Reading a nanobody interface, mutation by mutation

The starting design is a nanobody modelled against a helical face of a nucleotide modification associated domain-containing protein from Bacillota. No binding measurements stand behind what follows: every structure and outcome is a prediction. Residues are numbered sequentially along each chain, not by an antibody scheme.

Target sequence: MMKNNNKFDRHKQLCEELNEVYKAKNIAYGDSFGKTFQELGVISAVTRMYDKFNRIKALSTGAENKVMDESLKDTFKDMANYCLMTLIELEIQEQRGSEDVE

Starting nanobody: QVQLVESGGGLVQAGGSLRLSCAASGFTEVVWRMEWYRQAPGKEREGVASIFTSGHGTRYADSVKGRFTISRDNAKNTVYLQMNSLKPEDTAVYYCNVKAFGPGDSSYNYWGQGTQVTVSA

The predicted pose of the binder on its target:
């Protein structure tokens, strides 16, 4: 079998993991991301992603070696979820805009 | 004071069964994933089974599929490993691992001290 089939399965598994992480955090801490997005718009999401991007840069340049692989993976998962959460908020924004009556 | 307490290990004949437990307590963090690992003498630690705290998304090493079952008790924050049809190759120290979140984006990995499982031929 070609390695691409294993990558399709791993991609699906990672999506499931991202959803479980998102649900656990939302249940424990509420939807602060959505609240700040509704108040400040997309720049609030960009700011959170910029912080994660800077951490990815530091970890990938060898700034810390001892837990680099696991810490880097966790940071990428955080970034991926911020992207998905941003898409959710943009869809909500579009629905509210299309429902407005002028 | 986070504590992970494994129990249920011991000596068993091939073909037998054991049930491991890992009681997790003292967390101020939110536990989201619980896992079992094992390490045989002279070998590297390997993953055995994994479960999300939602109760979904179980995963198993190929060597234990169909023989081992991971489960958890949501009310007690306890994870179990039911080990059936045990083989001498399953002999190892079995470790509990818990993944948790603190406030904000902090992530934590906690390990138990391990419990010995010995499977005689």
């Amino acid at each position: 079998m070609m390695k691409n089939n294993n990558k399709f399965d791993r991609h699906k598994q990672l999506c499931e993991e991202l959803n479980e992480v998102y649900k656990a955090k939302n249940i424990a801490y509420g939807d602060s991301f959505g609240k700040t997005f509704q108040e400040l718009g997309v720049i609030s999401a960009v700011t959170r992603m910029y912080d994660k991007f800077n951490r990815i840069k530091a970890l990938s340049t060898g700034a810390e070696n001892k837990v680099m692989d696991e810490s880097l993976k966790d940071t990428f998962k955080d970034m991926a979820n911020y992207c998905l959460m941003t898409l959710i908020e943009l869809e909500i924004q579009e629905q509210r805009g299309s429902e407005d009556v002028e | 004071q986070v504590q992970l307490v494994e129990s249920g290990g011991g000596l068993v004949q091939a073909g037998g069964s054991l049930r491991l437990s890992c009681a997790a307590s003292g967390f101020t963090e939110v536990v989201w994933r619980m896992e079992w690992y094992r390490q045989a003498p002279g070998k590297e630690r390997e993953g055995v089974a994994s479960i999300f705290t939602s109760g979904h998304g179980t995963r198993y090493a190929d060597s234990v599929k169909g023989r081992f079952t991971i489960s958890r008790d949501n009310a007690k924050n306890t994870v179990y490993l039911q080990m059936n049809s045990l083989k001498p190759e399953d002999t190892a120290v079995y470790y509990c691992n818990v993944k948790a979140f603190g406030p904000g984006d902090s992530s934590y990995n906690y390990w138990g001290q391990g419990t010995q499982v010995t499977v005689s031929a």

All three binding loops reach the target. In CDR1, Val30 rests on target Ala28 and Tyr29, Trp32 covers target Glu17 and Val21, and Arg33 forms a salt bridge with that glutamate. In CDR2, Phe52 lies against target Glu17 and Glu20, Ser54 hydrogen-bonds to target Glu20, and Arg59 pairs with target Glu17 while sitting near the like-charged target Arg10. In CDR3, Phe101 contacts target Val21 and Lys25 and, like Gly102, makes a backbone hydrogen bond with target Tyr29. Binder Asp105 pairs with target Lys25 and hydrogen-bonds to target Tyr82.

Each candidate carries mutations to the incumbent, the leading design at that point, and is compared with it.

1. Q: Is the variant with F52T, F101W, G102D and P103S predicted to be better, worse or tied?
A: Worse, so the starting design stays. These mutations shrink the side chain over target Glu17 and Glu20 and rebuild the CDR3 stretch beside target Tyr29. The candidate cannot be placed reliably, so its new contacts are unknown.

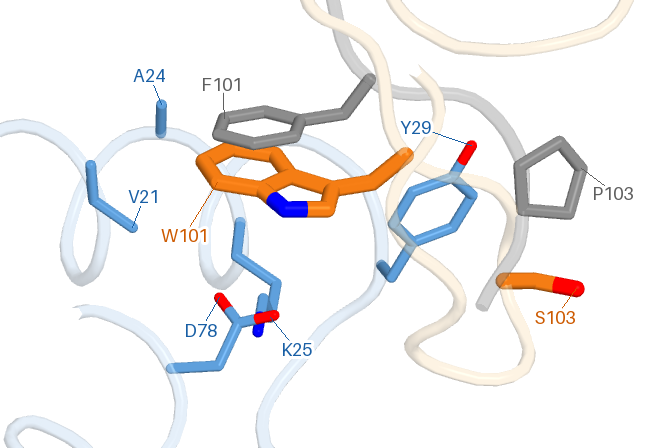
F101W and P103S beside target Val21, Lys25 and Tyr29, with old side chains in gray, new ones in orange and target residues in blue. These views use one predicted model apiece and draw its polar contacts as dashes; a bond that most other predictions lack is treated as absent in the text.

2. Q: What would you expect from V30F, F52Y, G104R and S107E together?
A: Expect weaker binding, likely. A ring replaces the compact valine against target Ala28 and Tyr29, and an acid arrives near target Asp74. Crowding or repulsion is plausible, but there is no dependable model of the complex, and no single mutation can be blamed.

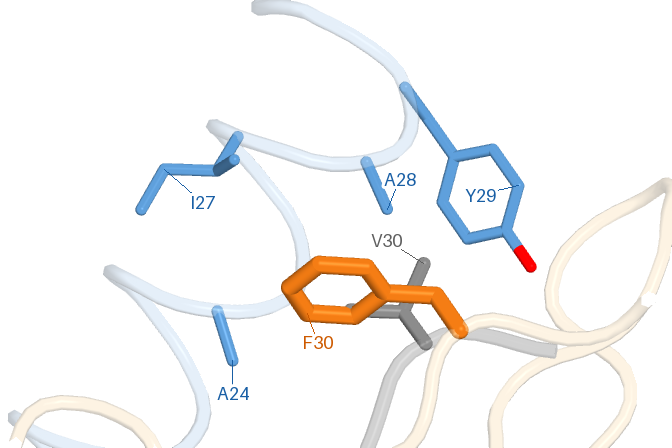
V30F with target Ala24, Ile27, Ala28 and Tyr29.

3. Q: Is F101I, in CDR3, a predicted upgrade?
A: Yes, an upgrade, and it becomes the incumbent. Isoleucine keeps the phenylalanine's contacts with target Val21 and Lys25 and its backbone hydrogen bond with target Tyr29. Binder Val30 gains contact with target Ala24 and a backbone hydrogen bond with target Tyr29, while binder Arg33 settles against target Glu17. The smaller hydrophobe may let CDR1 seat more closely.

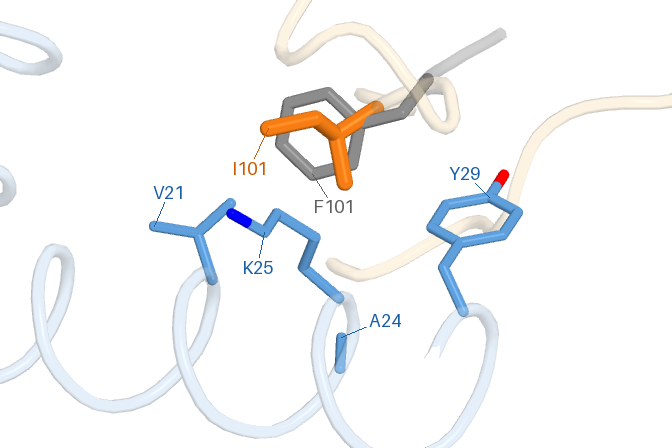
F101I with target Val21, Ala24, Lys25 and Tyr29.

4. Q: Would you expect P103D to help this binder engage the target?
A: No, it should hinder engagement. Proline lies against target Tyr29, whereas aspartate only grazes it. Binder Val30 also loses its hold on that tyrosine, and new contacts from binder Trp32 and Ile101 apparently do not compensate. A short acid may be a poor partner for the aromatic ring.

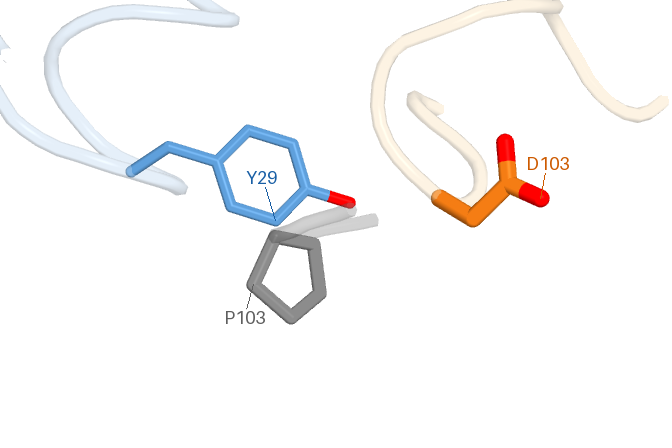
P103D beside target Tyr29, with the old binder laid onto the new pose.

5. Q: Does S107G give better predicted affinity than the incumbent has?
A: No, poorer affinity. Serine at this CDR3 position touches target Asp74, while glycine makes no lasting contact. Binder Val30 again slips off target Tyr29. Removing the side chain probably costs a foothold and may loosen the loop.

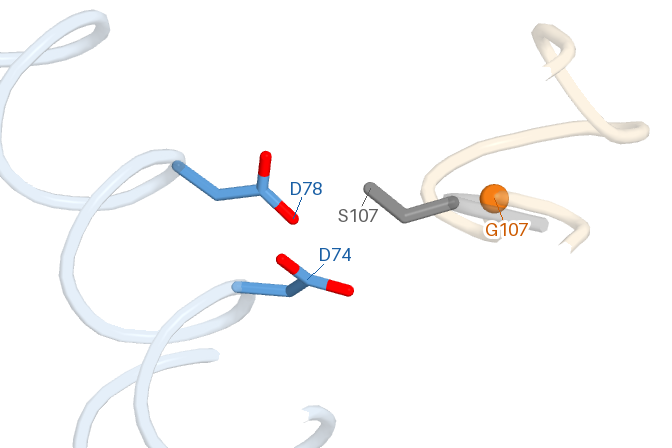
S107G with target Asp74 and Asp78.

6. Q: In which direction do T28D, V30W, S54G and D105S shift predicted affinity?
A: Sharply downward. Tryptophan puts bulk where valine fits against target Ala24, Ala28 and Tyr29. Glycine lacks the hydroxyl that bonds to target Glu20, and Ser105 lacks the charge that pairs with target Lys25 and Arg48. No trustworthy placement emerges to show which matters most.

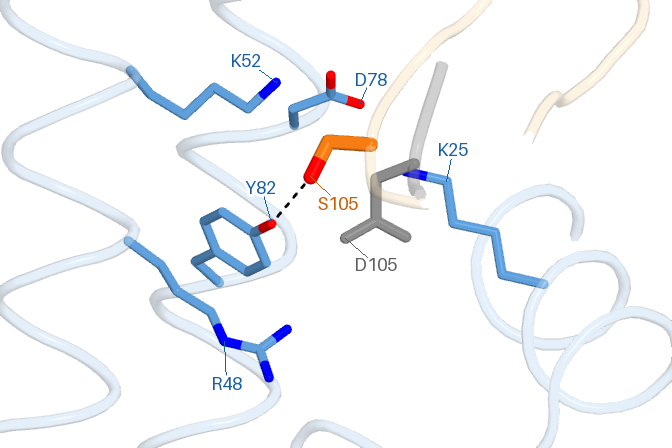
D105S with target Lys25, Arg48, Lys52, Asp78 and Tyr82.

7. Q: Which tag fits the prediction for P103N: better, worse or tie?
A: Tie, so proline stays. Asparagine rests on target Tyr29 just as proline does. Since it is close to aspartate in size, the trouble with P103D probably lies in the negative charge.

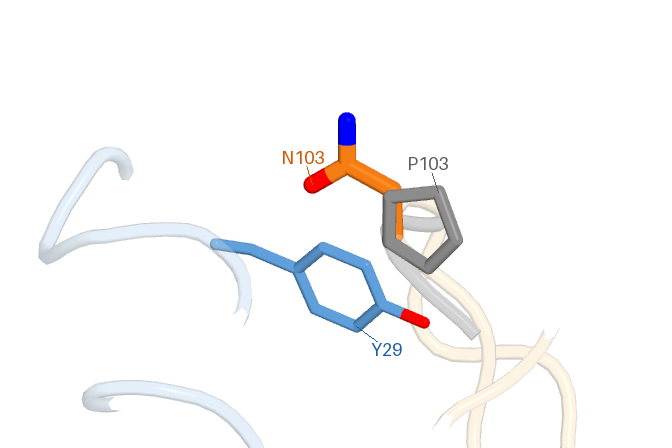
P103N beside target Tyr29.

8. Q: What would you expect if S107R were applied to the binder?
A: Expect stronger binding, probably, and this is the new incumbent. Arginine keeps the serine's contact with target Asp74 and adds a salt bridge with target Asp78. A long, positive side chain seems to suit this acidic patch, even though binder Arg59 loses its salt bridge with target Glu17.

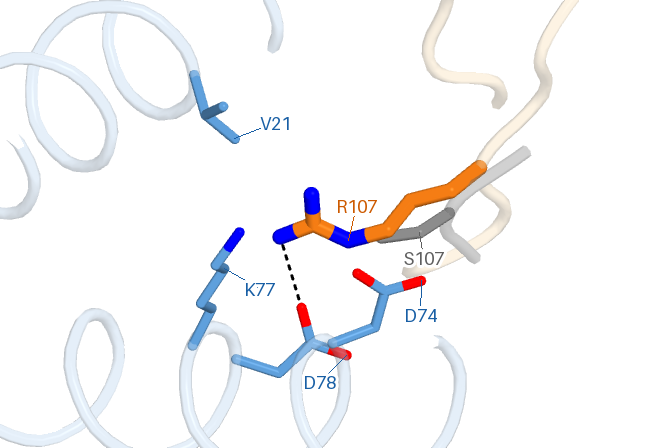
S107R with target Asp74, Lys77 and Asp78.

9. Q: Do F52H, S54K, I101M and G104Q add up to a predicted upgrade?
A: No, a large downgrade. His52 gives up the phenylalanine's broad contact with target Glu16, Glu17 and Glu20, and Lys54 loses the hydrogen bond to target Glu20. Met101 leaves target Val21, and Gln104 drops a backbone hydrogen bond with target Lys25. The whole nanobody shifts, moving its Trp32 from target Glu17 and Val21 to target Asp74.

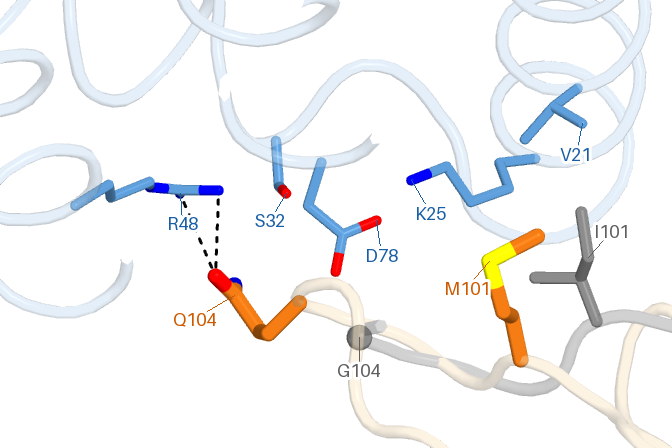
I101M and G104Q with target Val21, Lys25, Ser32 and Arg48.

10. Q: Would you expect F52Y, T53V, S54I and P103N to help engagement?
A: Yes, they should help, and all four pass into the incumbent. Tyr52 and Asn103 keep their predecessors' contacts, while Val53 just brushes target Glu20. Ile54 trades the serine's hydrogen bond for packing against target Lys23, Ala24 and Ile27, and binder Gly55 now bonds to target Glu20 through its backbone. P103N alone is neutral, so CDR2 is the likely source of the gain, though its mutations are not separated.

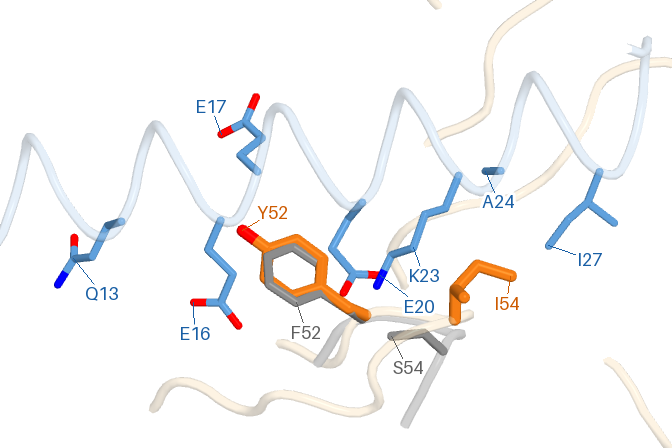
F52Y and S54I with target Glu16, Glu17, Glu20, Lys23, Ala24 and Ile27.

11. Q: Is D105K expected to give better affinity than the incumbent has?
A: No, far poorer affinity. Aspartate forms salt bridges with target Lys25 and Lys52 and a hydrogen bond with target Tyr82. Lysine loses these and turns to target Tyr29, whose backbone hydrogen bonds with binder Val30 and Ile101 disappear. The site's positive charges probably repel it.

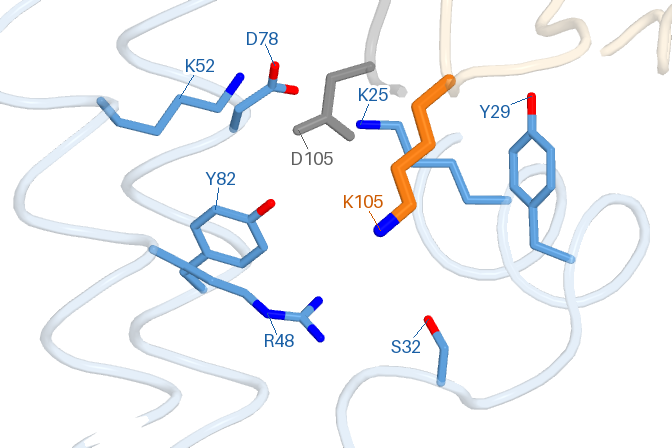
D105K with target Lys25, Tyr29, Lys52 and Tyr82.

12. Q: Which way should I101F, N103G, D105S and R107E move affinity?
A: Downward; affinity likely drops a long way. The candidate restores the less favored phenylalanine, removes the acid facing target Lys25 and Lys52, and reverses the charge facing target Asp78. These are plausible liabilities, but its position on the target is too uncertain to read.

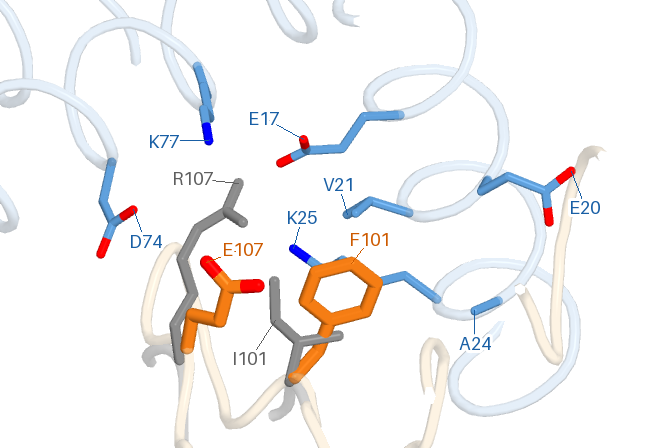
I101F and R107E near target Val21, Lys25, Asp74 and Lys77, with the variant laid onto the earlier design's pose.

13. Q: Is the variant with E29G, V30A, I101T and G102Y predicted to be better, worse or tied?
A: Much worse. Ala30 keeps the valine's backbone hydrogen bond but no longer packs against target Ala28 and Tyr29. Thr101 loses its backbone hydrogen bond with target Tyr29, and binder Asp105 parts from target Lys25. Tyr102 does reach target Tyr29, and binder Ser106 bonds to target Asp78, but the losses seem to dominate.

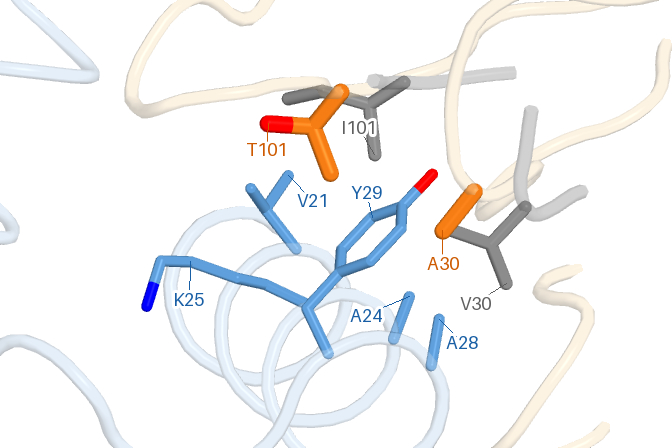
V30A and I101T with target Val21, Ala24, Lys25, Ala28 and Tyr29.

14. Q: What would you expect from V30L, Y52F, D105E and R107A?
A: Expect much weaker binding. Alanine cannot replace the arginine's salt bridge with target Asp78, and the longer Leu30 and Glu105 may fit their sites poorly. With no credible binding arrangement, these explanations remain guesses.

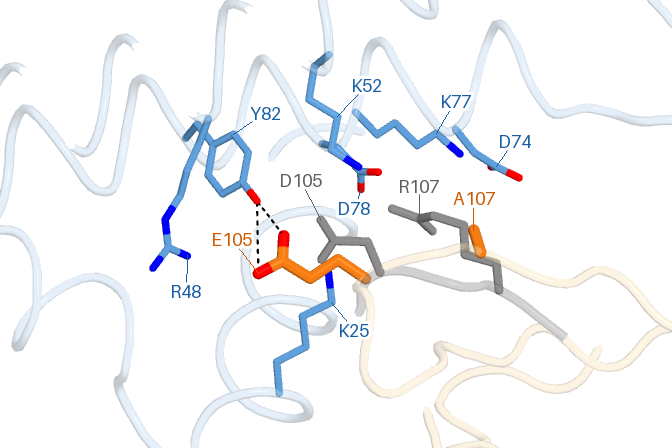
D105E and R107A with target Lys25, Lys52, Asp74, Asp78 and Tyr82.

15. Q: Is N103R a predicted upgrade?
A: No, more of a sidegrade, and asparagine stays. Arginine lies against target Tyr29 as asparagine does and finds no new partner. The position appears to tolerate quite different shapes, and a positive charge too.

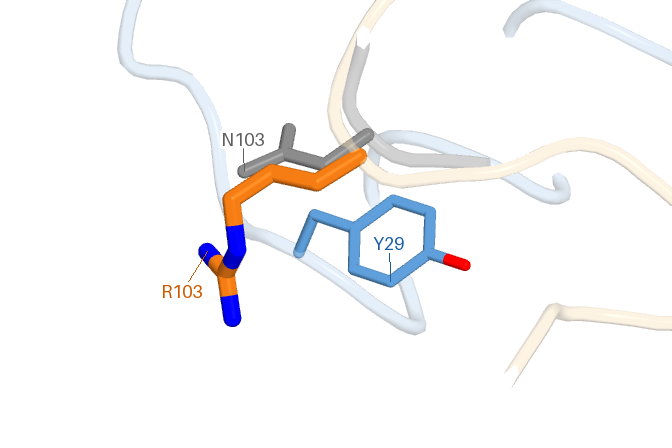
N103R beside target Tyr29.

16. Q: Would you expect V30D, I101Y, N103K and R107V to help engagement?
A: No, they should hinder it severely. An acid enters the largely nonpolar site at target Ala24, Ala28 and Tyr29, a ring returns to binder position 101, and the charge pairing with target Asp78 is removed. The modelled complex is too doubtful to apportion the damage.

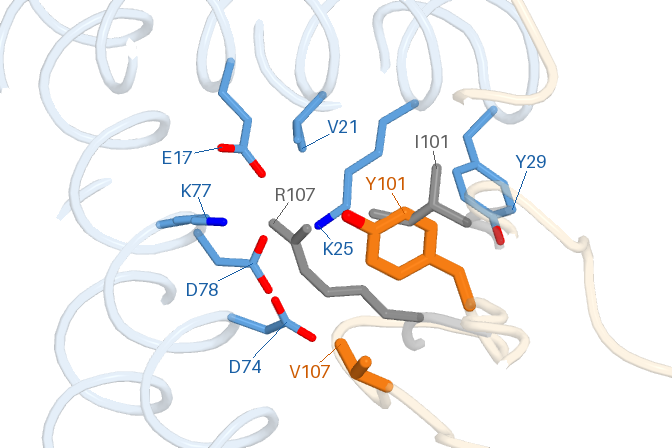
R107V and I101Y with target Val21, Lys25, Tyr29, Asp74 and Asp78.

17. Q: Does D105Y give better predicted affinity than the incumbent has?
A: No, poorer affinity. Tyrosine lies against target Asp78 and Tyr82 but forfeits the aspartate's salt bridges and hydrogen bond. The penalty is smaller than for lysine, which suggests that losing the negative charge hurts and reversing it hurts more.

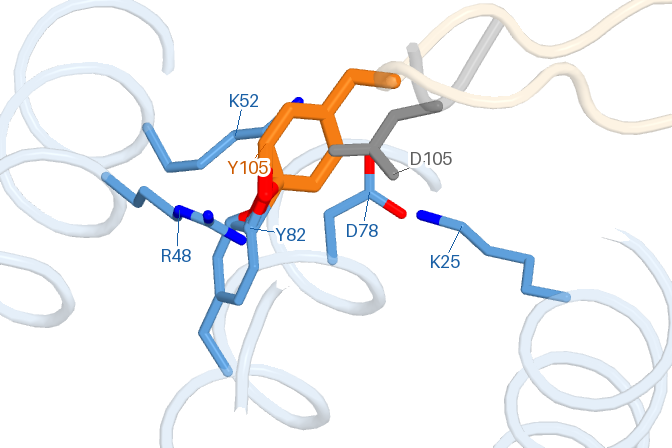
D105Y with target Lys25, Lys52, Asp78 and Tyr82.

18. Q: In which direction do Y52F, I54S, N103P and R107E shift predicted affinity?
A: Steeply downward. Phe52 and Pro103 keep their predecessors' contacts. Ser54 regains the hydrogen bond to target Glu20, which binder Gly55 loses, but gives up the packing around target Ile27. Glu107 replaces a salt bridge with like charges close to target Asp74 and Asp78. That repulsion probably adds to the cost of undoing the CDR2 packing.

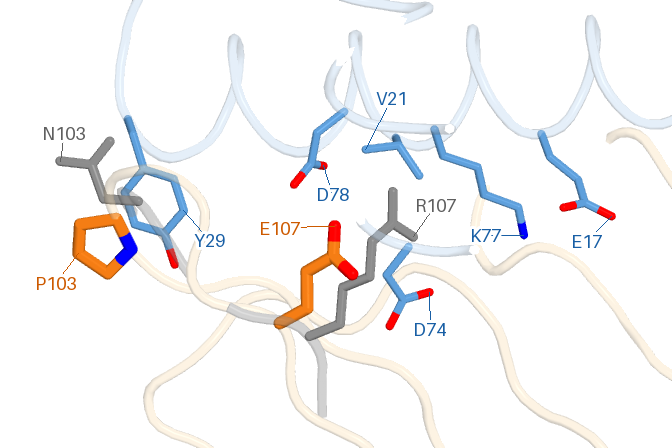
R107E and N103P with target Tyr29, Asp74, Lys77 and Asp78.

The best design overall is candidate 10, carrying F52Y, T53V, S54I, F101I, P103N and S107R. It is predicted to bind far better than the starting design, and its interface is modelled with confidence.

Final nanobody: QVQLVESGGGLVQAGGSLRLSCAASGFTEVVWRMEWYRQAPGKEREGVASIYVIGHGTRYADSVKGRFTISRDNAKNTVYLQMNSLKPEDTAVYYCNVKAIGNGDSRYNYWGQGTQVTVSA

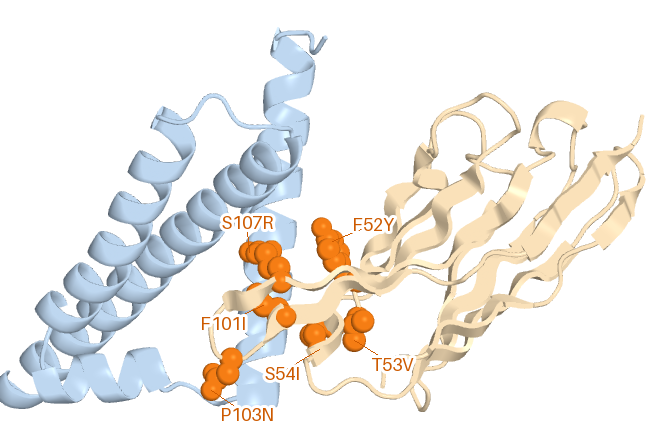
The whole final complex, with the target in pale blue, the binder in pale orange and side chains that differ from the start as orange spheres.

What does this target want from a binder? The clearest evidence concerns CDR3. The predictions favor isoleucine over phenylalanine at binder position 101, aspartate at 105 for target Lys25, Lys52 and Tyr82, and arginine at 107 for target Asp74 and Asp78. Binder position 103, beside target Tyr29, accepts proline, asparagine or arginine.

Elsewhere the evidence comes from grouped mutations or retained contacts and is less certain. The favored binder has a compact valine at 30 against target Ala24, Ala28 and Tyr29, a phenyl-type ring at 52 across target Glu16, Glu17 and Glu20, and a branched hydrophobe at 54 reaching target Ile27. Its Trp32 covers target Glu17 and Val21, while its Arg33 and Arg59 pair with target Glu17 and Glu16 respectively.

The predictions argue against aspartate at binder position 103, lysine or tyrosine at 105, and glycine or, less directly, an acid at 107. They also favor preserving the backbone hydrogen bonds from binder positions 30 and 101 to target Tyr29, which several of the poorer candidates disrupt.